Designing a minibinder for bacterioferritin

A protein surface that mixes oily side chains with charged ones poses a chemical problem: a binder must cover the former without stranding the latter away from water or a partner. This site on bacterioferritin, a bacterial iron storage protein, spread such a mixture across helices and an adjoining loop. All structures and binding effects here were model predictions, and experiments might show otherwise.

Target sequence: MRGHQEVVEALNAILSAELAAINQYYVHYKMCENWGYSKLAGKKREESLEEMRDADHLIERILFLGGVPNMQRMNPVCVGEDPIEQHRLDLEMELEATKRLNEAIRLSHENGDNGTRHLLEEMLESEESSVDWLEAQLGIVEKIGEAAYLAEQM

Starting binder sequence: GDDDDDDDDEEDEERIKQLVQLVEYLLSMFEFLVDNNDPADFIFLILKLIGIVVEAIAKIGDYEAAAKYAEQAKEILAKWQ

This is the structural model for those sequences.
Amino acid sequence: MRGHQEVVEALNAILSAELAAINQYYVHYKMCENWGYSKLAGKKREESLEEMRDADHLIERILFLGGVPNMQRMNPVCVGEDPIEQHRLDLEMELEATKRLNEAIRLSHENGDNGTRHLLEEMLESEESSVDWLEAQLGIVEKIGEAAYLAEQM
Amino acid sequence: GDDDDDDDDEEDEERIKQLVQLVEYLLSMFEFLVDNNDPADFIFLILKLIGIVVEAIAKIGDYEAAAKYAEQAKEILAKWQ
């Protein structure tokens, strides 16, 4: 019982972060679209949809474990005022997500919950892919400058 | 009856309260997406998520709440082309 409660609590903490991530990527998608950076808008849109699919799987898993998915306190939604700040905020959010997922993976393993561990490992791979992409974008900005980077994102 | 007044009823009431908070949040997001005429992928994903939570409410036994939120989702969807 205590082990199941700890896993469900960890999943709800991840769910709260996923709900905030949906909104953060959605707002950044709309802002990039408004500015005319169509390639960035497309990428942020896809990230928002991926977070929504993750929330779906989390809710199903919480219910399967006999827990209750809930909206305790939604994690902050951090909106960047330009695309470079947006990348930095999204990277910070994704790095926090990887830390949270790794802790929940460990907890799931310790409680013998390999079904949850498997779900979280798949989510972790997706979040790590997002981190890799964001780090690459920020690296490109550093090398060629903001104006040249944004010209390629139209 | 004494069977209806046990601790399970209080636990179920708290579970339903938490699920209601979640479904109301999801419905608010769904209505926002519909009002902005957002792409179908967003609309279908959020609607699926609402359906999962509504089903959970029904499984606990609050069929009136489940029906209420299912109808709200249907009304919001009707505004979407």
């Amino acid at each position: 019982m205590r082990g199941h409660q700890e896993v469900v609590e960890a999943l709800n903490a991840i769910l709260s972060a996923e709900l905030a991530a949906i909104n953060q990527y959605y707002v950044h998608y709309k802002m990039c679209e408004n500015w005319g950076y169509s390639k960035l808008a497309g990428k942020k849109r896809e990230e928002s949809l991926e977070e929504m699919r993750d929330a779906d799987h989390l809710i199903e898993r919480i219910l399967f474990l006999g827990g209750v998915p809930n909206m305790q306190r939604m994690n902050p939604v951090c909106v960047g005022e330009d695309p470079i700040e947006q990348h930095r905020l999204d990277l910070e959010m994704e790095l926090e997500a990887t830390k949270r997922l790794n802790e929940a993976i460990r907890l799931s393993h310790e409680n013998g919950d390999n079904g949850t561990r498997h779900l979280l490992e798949e989510m972790l791979e997706s979040e790590e892919s997002s981190v890799d992409w964001l780090e690459a974008q920020l690296g490109i900005v550093e090398k060629i400058g903001e104006a040249a980077y944004l010209a390629e994102q139209m | 009856g004494d069977d209806d007044d046990d601790d399970d009823d209080e636990e179920d009431e708290e579970r339903i309260k938490q699920l209601v908070q979640l479904v109301e949040y999801l419905l608010s997001m769904f209505e926002f997406l519909v009002d902005n005429n957002d792409p179908a992928d967003f609309i279908f994903l959020i609607l699926k998520l609402i359906g999962i939570v509504v089903e959970a409410i029904a499984k606990i036994g609050d069929y009136e709440a489940a029906a209420k939120y299912a109808e709200q989702a249907k009304e919001i969807l009707a505004k979407w082309q």

The 81-residue binder met the site with two helices and their connecting loop. Each trial altered the template, meaning the best design up to that point.

1. Y25Q replaced a tyrosine in the binder's first helix that lay against target L19, M71 and M74 and hydrogen-bonded to N23. The change was predicted to be severely damaging. No reliable bound arrangement emerged, perhaps because glutamine lacked the ring needed to cover this oily patch.

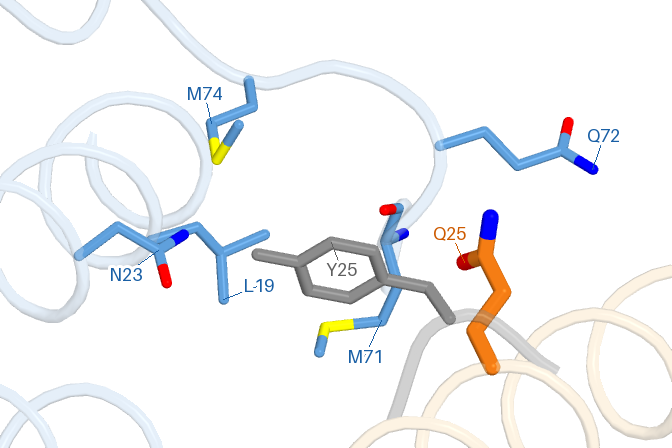
Y25Q, with the old side chain gray, the new one orange, and target L19, N23, M71 and M74 blue. Throughout, dashed lines are the polar contacts of just the one model drawn; the text follows the consensus of the predictions, so the two can differ.

2. R15F and Y25V changed an arginine resting on target V68 and the same tyrosine. The pair underperformed badly in silico, leaving the binder's placement uncertain. Losing the tyrosine could have sufficed, so the effect of R15F remained unknown.

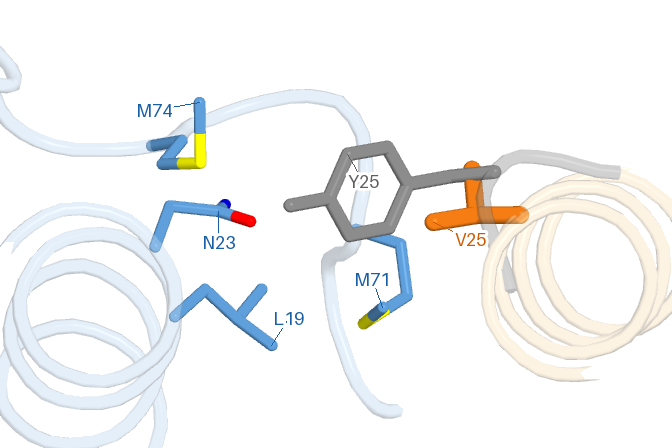
Y25V beside target L19, N23, M71 and M74.

3. L19V shortened a first-helix leucine that touched V68 and P69 in the target's loop. The modelled interaction got much weaker, with no dependable complex. Valine may have been too short to reach the loop, or less suited to a helix.

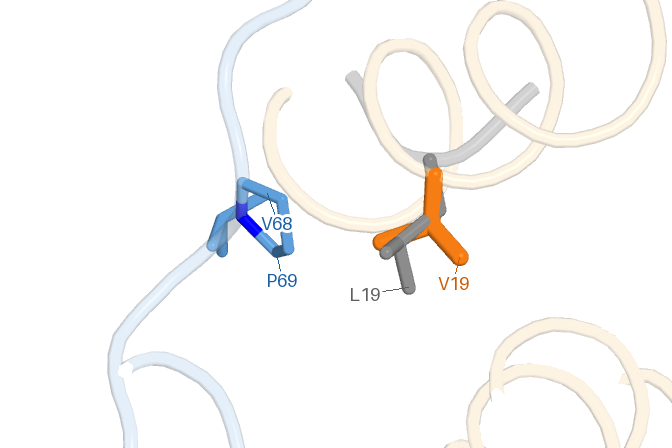
Binder L19V beside target V68 and P69.

4. D38E lengthened an acid in the binder's loop that touched and hydrogen-bonded to target Y26 and formed a salt bridge with K30. The variant outperformed the starting design in silico and became the template. E38 kept those contacts and added a hydrogen bond to target Y29, probably through its longer reach. Elsewhere, binder K48 gained a salt bridge with target E60.

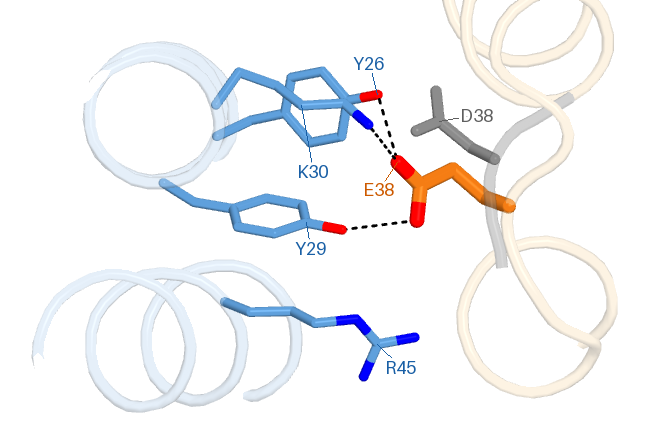
D38E with target Y26, Y29, K30 and R45.

5. Y25Q was tried on the new template, again removing the ring from target L19, N23, M71 and M74. It was predicted to be highly damaging, and the binder could not be placed reliably. E38 evidently did not compensate.

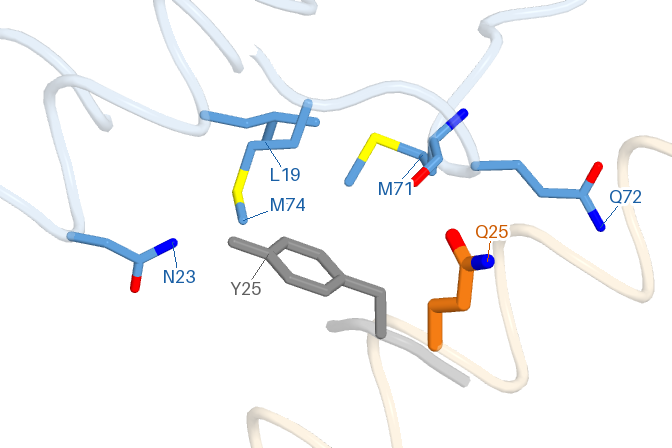
Y25Q near target L19, N23, M71 and M74.

6. N36W put tryptophan at the end of the first helix, where asparagine only grazed target Y26 and K30. The modelled interaction got weaker. W36 leaned on target K30, while binder K48 lost its bridge to target E60, suggesting that the added bulk shifted the fit elsewhere.

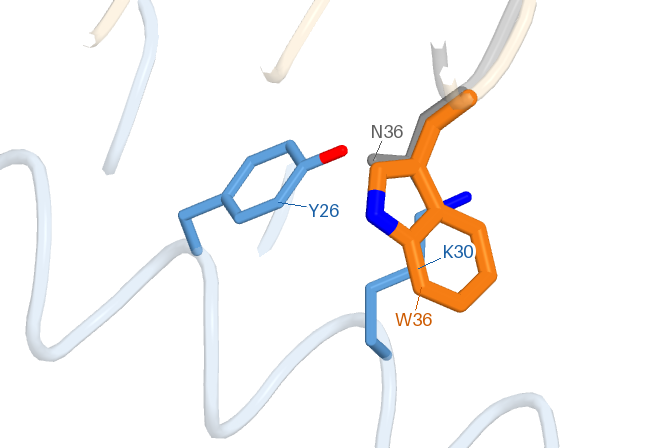
N36W next to target Y26 and K30.

7. F42L and K48D altered the second helix. F42 had nestled among target Y26, R45, S48, L49 and M52, while K48 touched target D56 and paired with E60. Together they underperformed by a wide margin in silico. L42 no longer reached target Y26 or S48, and D48 put a negative charge beside target D56. Poorer filling and repulsion were both plausible causes.

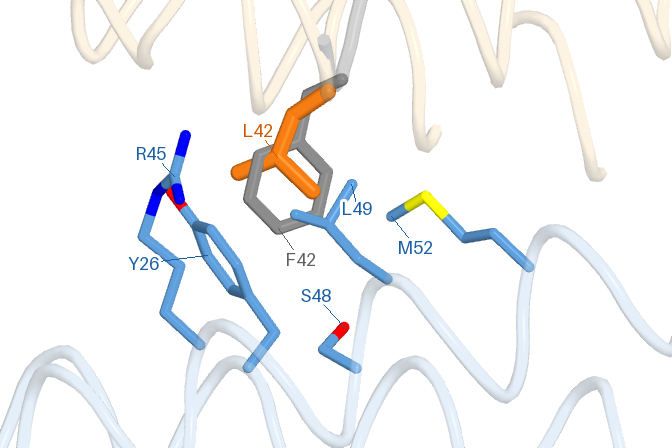
F42L among target Y26, R45, S48, L49 and M52.

8. F42Y added a hydroxyl to the ring in that same pocket. This was predicted to be damaging. Y42 kept its neighbours and even hydrogen-bonded to target S48 and the backbone of R45, though binder L22 lost touch with target M71. The new bonds may not have repaid the cost of taking a hydroxyl out of water.

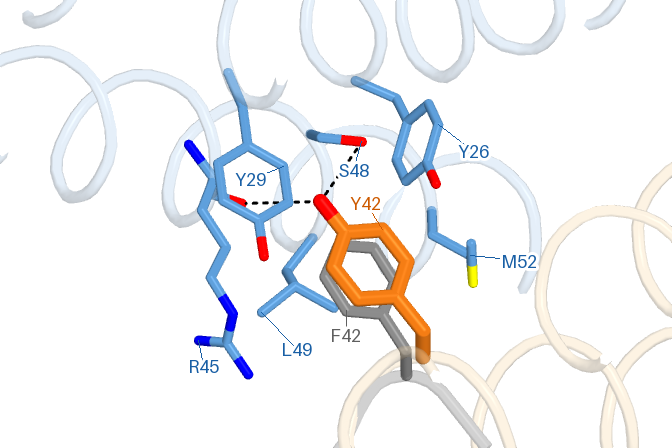
F42Y among target Y26, R45, S48, L49 and M52.

9. F32M and P39S replaced a first-helix ring lying on target Y26 and a loop proline that brushed target R45. The modelled interaction got stronger, and both changes entered the template. M32 still touched target Y26, and S39 hydrogen-bonded to target R45. Binder N36 gained a hydrogen bond to target Y26, while E38 lost its bond to target Y29. More flexible residues may have let this region settle, but neither change was tested alone.

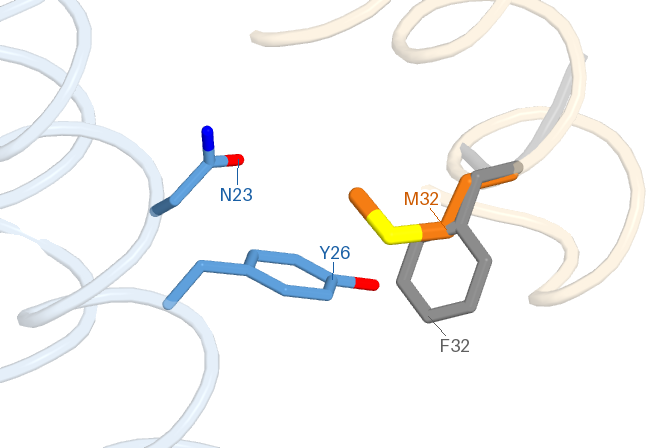
F32M beside target N23 and Y26.

10. L19K and E38A changed the leucine on target V68 and P69 and the glutamate engaging target Y26 and K30. In silico, the variant greatly underperformed the template, and no trustworthy complex appeared. Putting charge on an oily contact and removing a salt bridge could each have contributed.

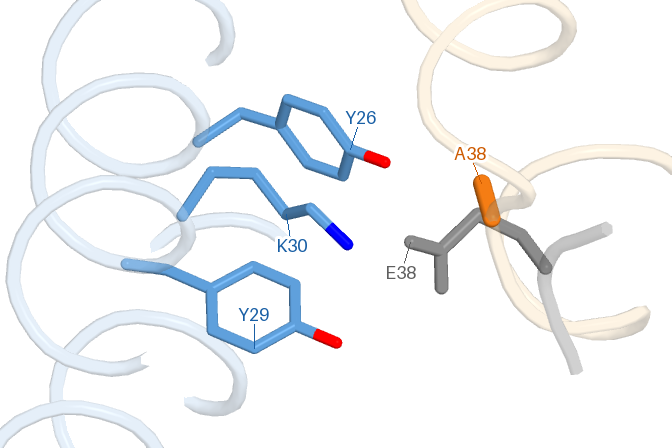
E38A with target Y26, Y29 and K30.

11. L49M exchanged a second-helix leucine that sat against target M52, A55 and D56. It was predicted to be advantageous and was carried forward. M49 touched the same residues, and binder L45 gained contact with target D56. Methionine's flexible, unbranched chain probably let the helices fit together more comfortably.

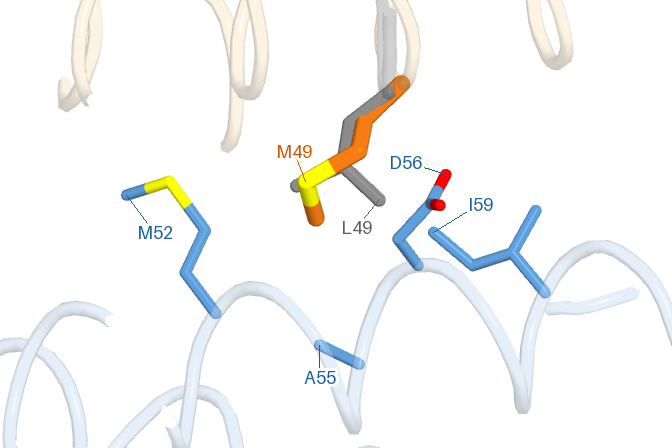
Binder L49M against target M52, A55, D56 and I59.

12. M29I put a branched side chain in the first helix, where methionine touched target I22. The change was predicted to be tolerated, with no clear gain, so the template stayed. I29 kept that contact, which apparently sufficed even though binder N36, D41 and A56 each lost an interaction.

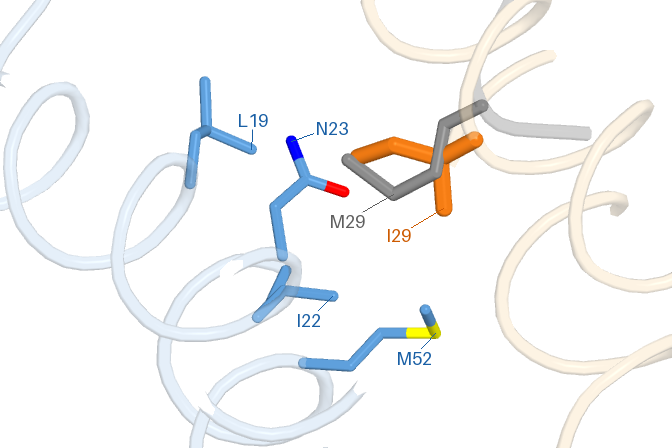
M29I near target L19, I22, N23 and M52.

13. Y25Q and M49Q replaced the tyrosine at target L19, N23, M71 and M74 and the methionine at target M52, A55 and D56. The modelled interaction became far weaker. Q25 retained only target M71, while Q49 touched target D56 and I59 and hydrogen-bonded to the backbone of M52. Both helices had lost nonpolar surface, the likely cause.

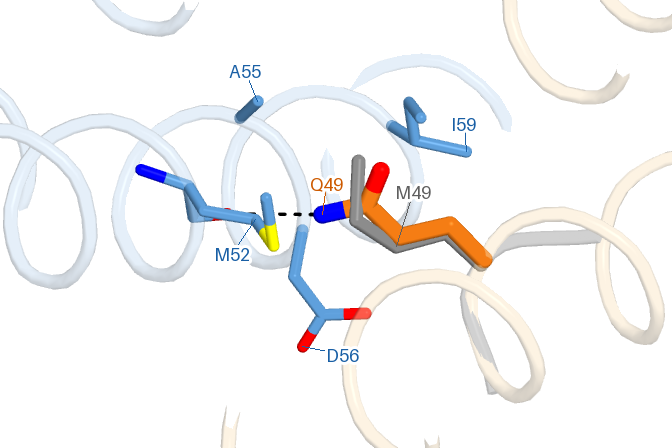
M49Q with target M52, A55, D56 and I59.

14. D41N neutralized a second-helix aspartate that paired with target R45 and touched target L49. The variant performed about level with the template in silico and was not kept. N41 lost the salt bridge and only skimmed target L49, and binder N36 lost its bond to target Y26. Those interactions seemed to add little, perhaps because water competed for them.

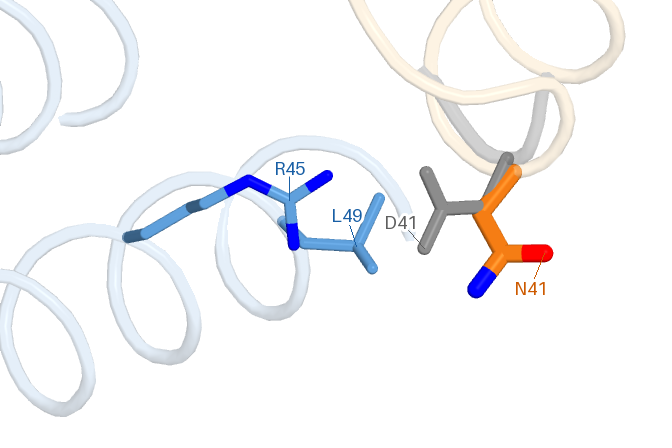
D41N beside target R45 and L49.

15. E38F put an aromatic ring in place of the loop acid bonded to target Y26 and K30. The prediction was for severe damage, with no credible docked structure. Phenylalanine could supply neither the hydrogen bond nor the charge, which probably explained the loss.

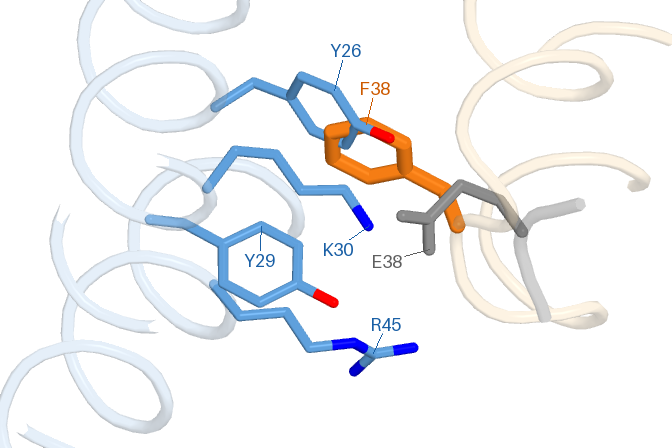
E38F laid onto the earlier design's pose, with target Y26, Y29, K30 and R45.

16. M49Q, this time alone, changed the methionine against target M52, A55 and D56. It underperformed heavily in silico. Q49 still touched target D56 and hydrogen-bonded to the backbone of M52, but stopped packing against M52 and A55, and binder L45 lost target D56. Since glutamine and methionine are similar in size, polarity was the likely problem.

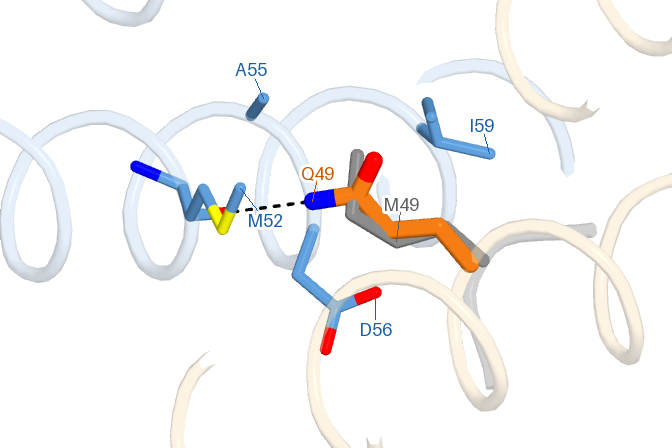
M49Q against target M52, A55, D56 and I59.

17. L22K and Y25F changed a first-helix leucine touching target I59 and P69 and the tyrosine bonded to target N23. The modelled interaction weakened sharply. K22 lay along target P69, N70 and M71, while F25 kept the tyrosine's oily neighbours without its hydrogen bond. Either the new charge or the missing hydroxyl could have been responsible.

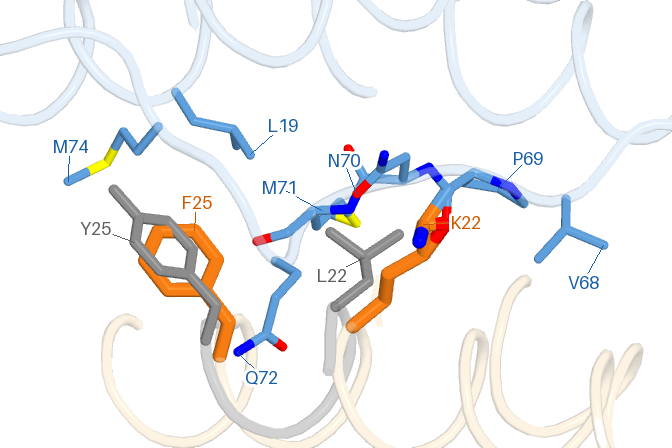
L22K and Y25F with target L19, P69, N70, M71 and M74.

18. I46K placed lysine in the second helix, where isoleucine touched target M52. It was predicted to be very damaging. K46 found no lasting partner, and the first helix's contacts shifted, with binder Q18 leaving target N70 and binder L19 trading target V68 for L63. A charge beside the oily patch may have pushed the binder into a poorer position.

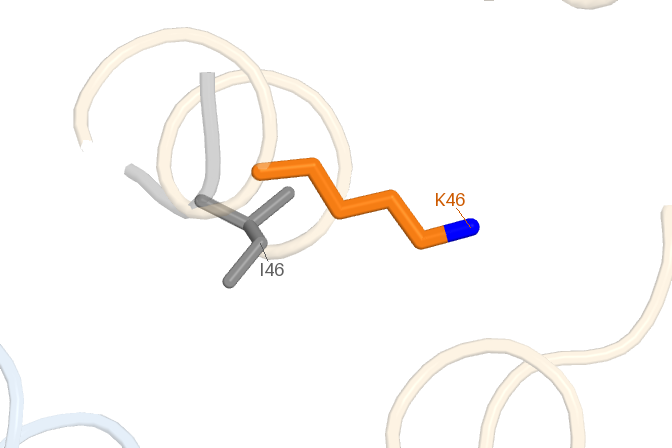
I46K, with the old binder laid onto the new pose and no target residue close enough to draw.

The best design came from trial 11 and carried F32M, D38E, P39S and L49M. It far outperformed the starting binder in silico, and its interface was predicted with confidence.

Final binder sequence: GDDDDDDDDEEDEERIKQLVQLVEYLLSMFEMLVDNNESADFIFLILKMIGIVVEAIAKIGDYEAAAKYAEQAKEILAKWQ

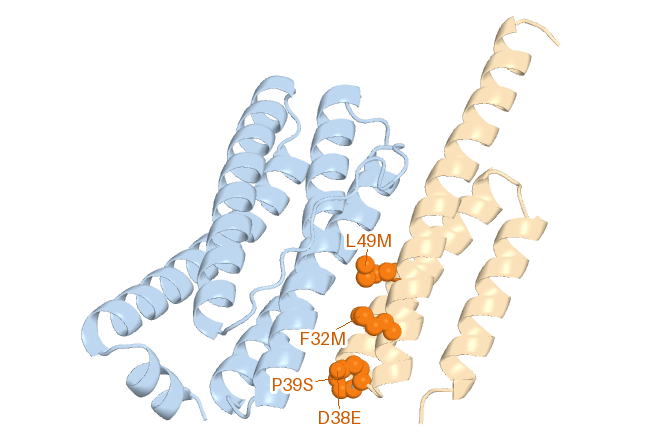
The whole final complex, with the target pale blue, the binder pale orange and the side chains that differ from the start as orange spheres.

The predictions favored a binder with well-fitted nonpolar side chains on both helices. On the first, that meant L19 against target V68 and P69, and Y25 over target L19, M71 and M74 with its hydrogen bond to N23. L22 also seemed worth keeping, though it was never changed alone. On the second, it meant phenylalanine at 42, isoleucine at 46 and methionine at 49, all gathered around target M52. Between the helices, the predictions favored glutamate at 38, reaching target Y26 and K30, and the combination of M32 with S39. Binder positions 29 and 41 accepted conservative changes.

The predictions argued against shrinking binder L19, removing the ring at 25, adding tryptophan at 36, replacing the acid at 38 with a ring, or bringing polar or charged groups into 42, 46 or 49. An acid at 48, facing target D56, was also suspect. An extra hydrogen bond was no guarantee of improvement: at 42 and 49, the models preferred the nonpolar side chain that made none.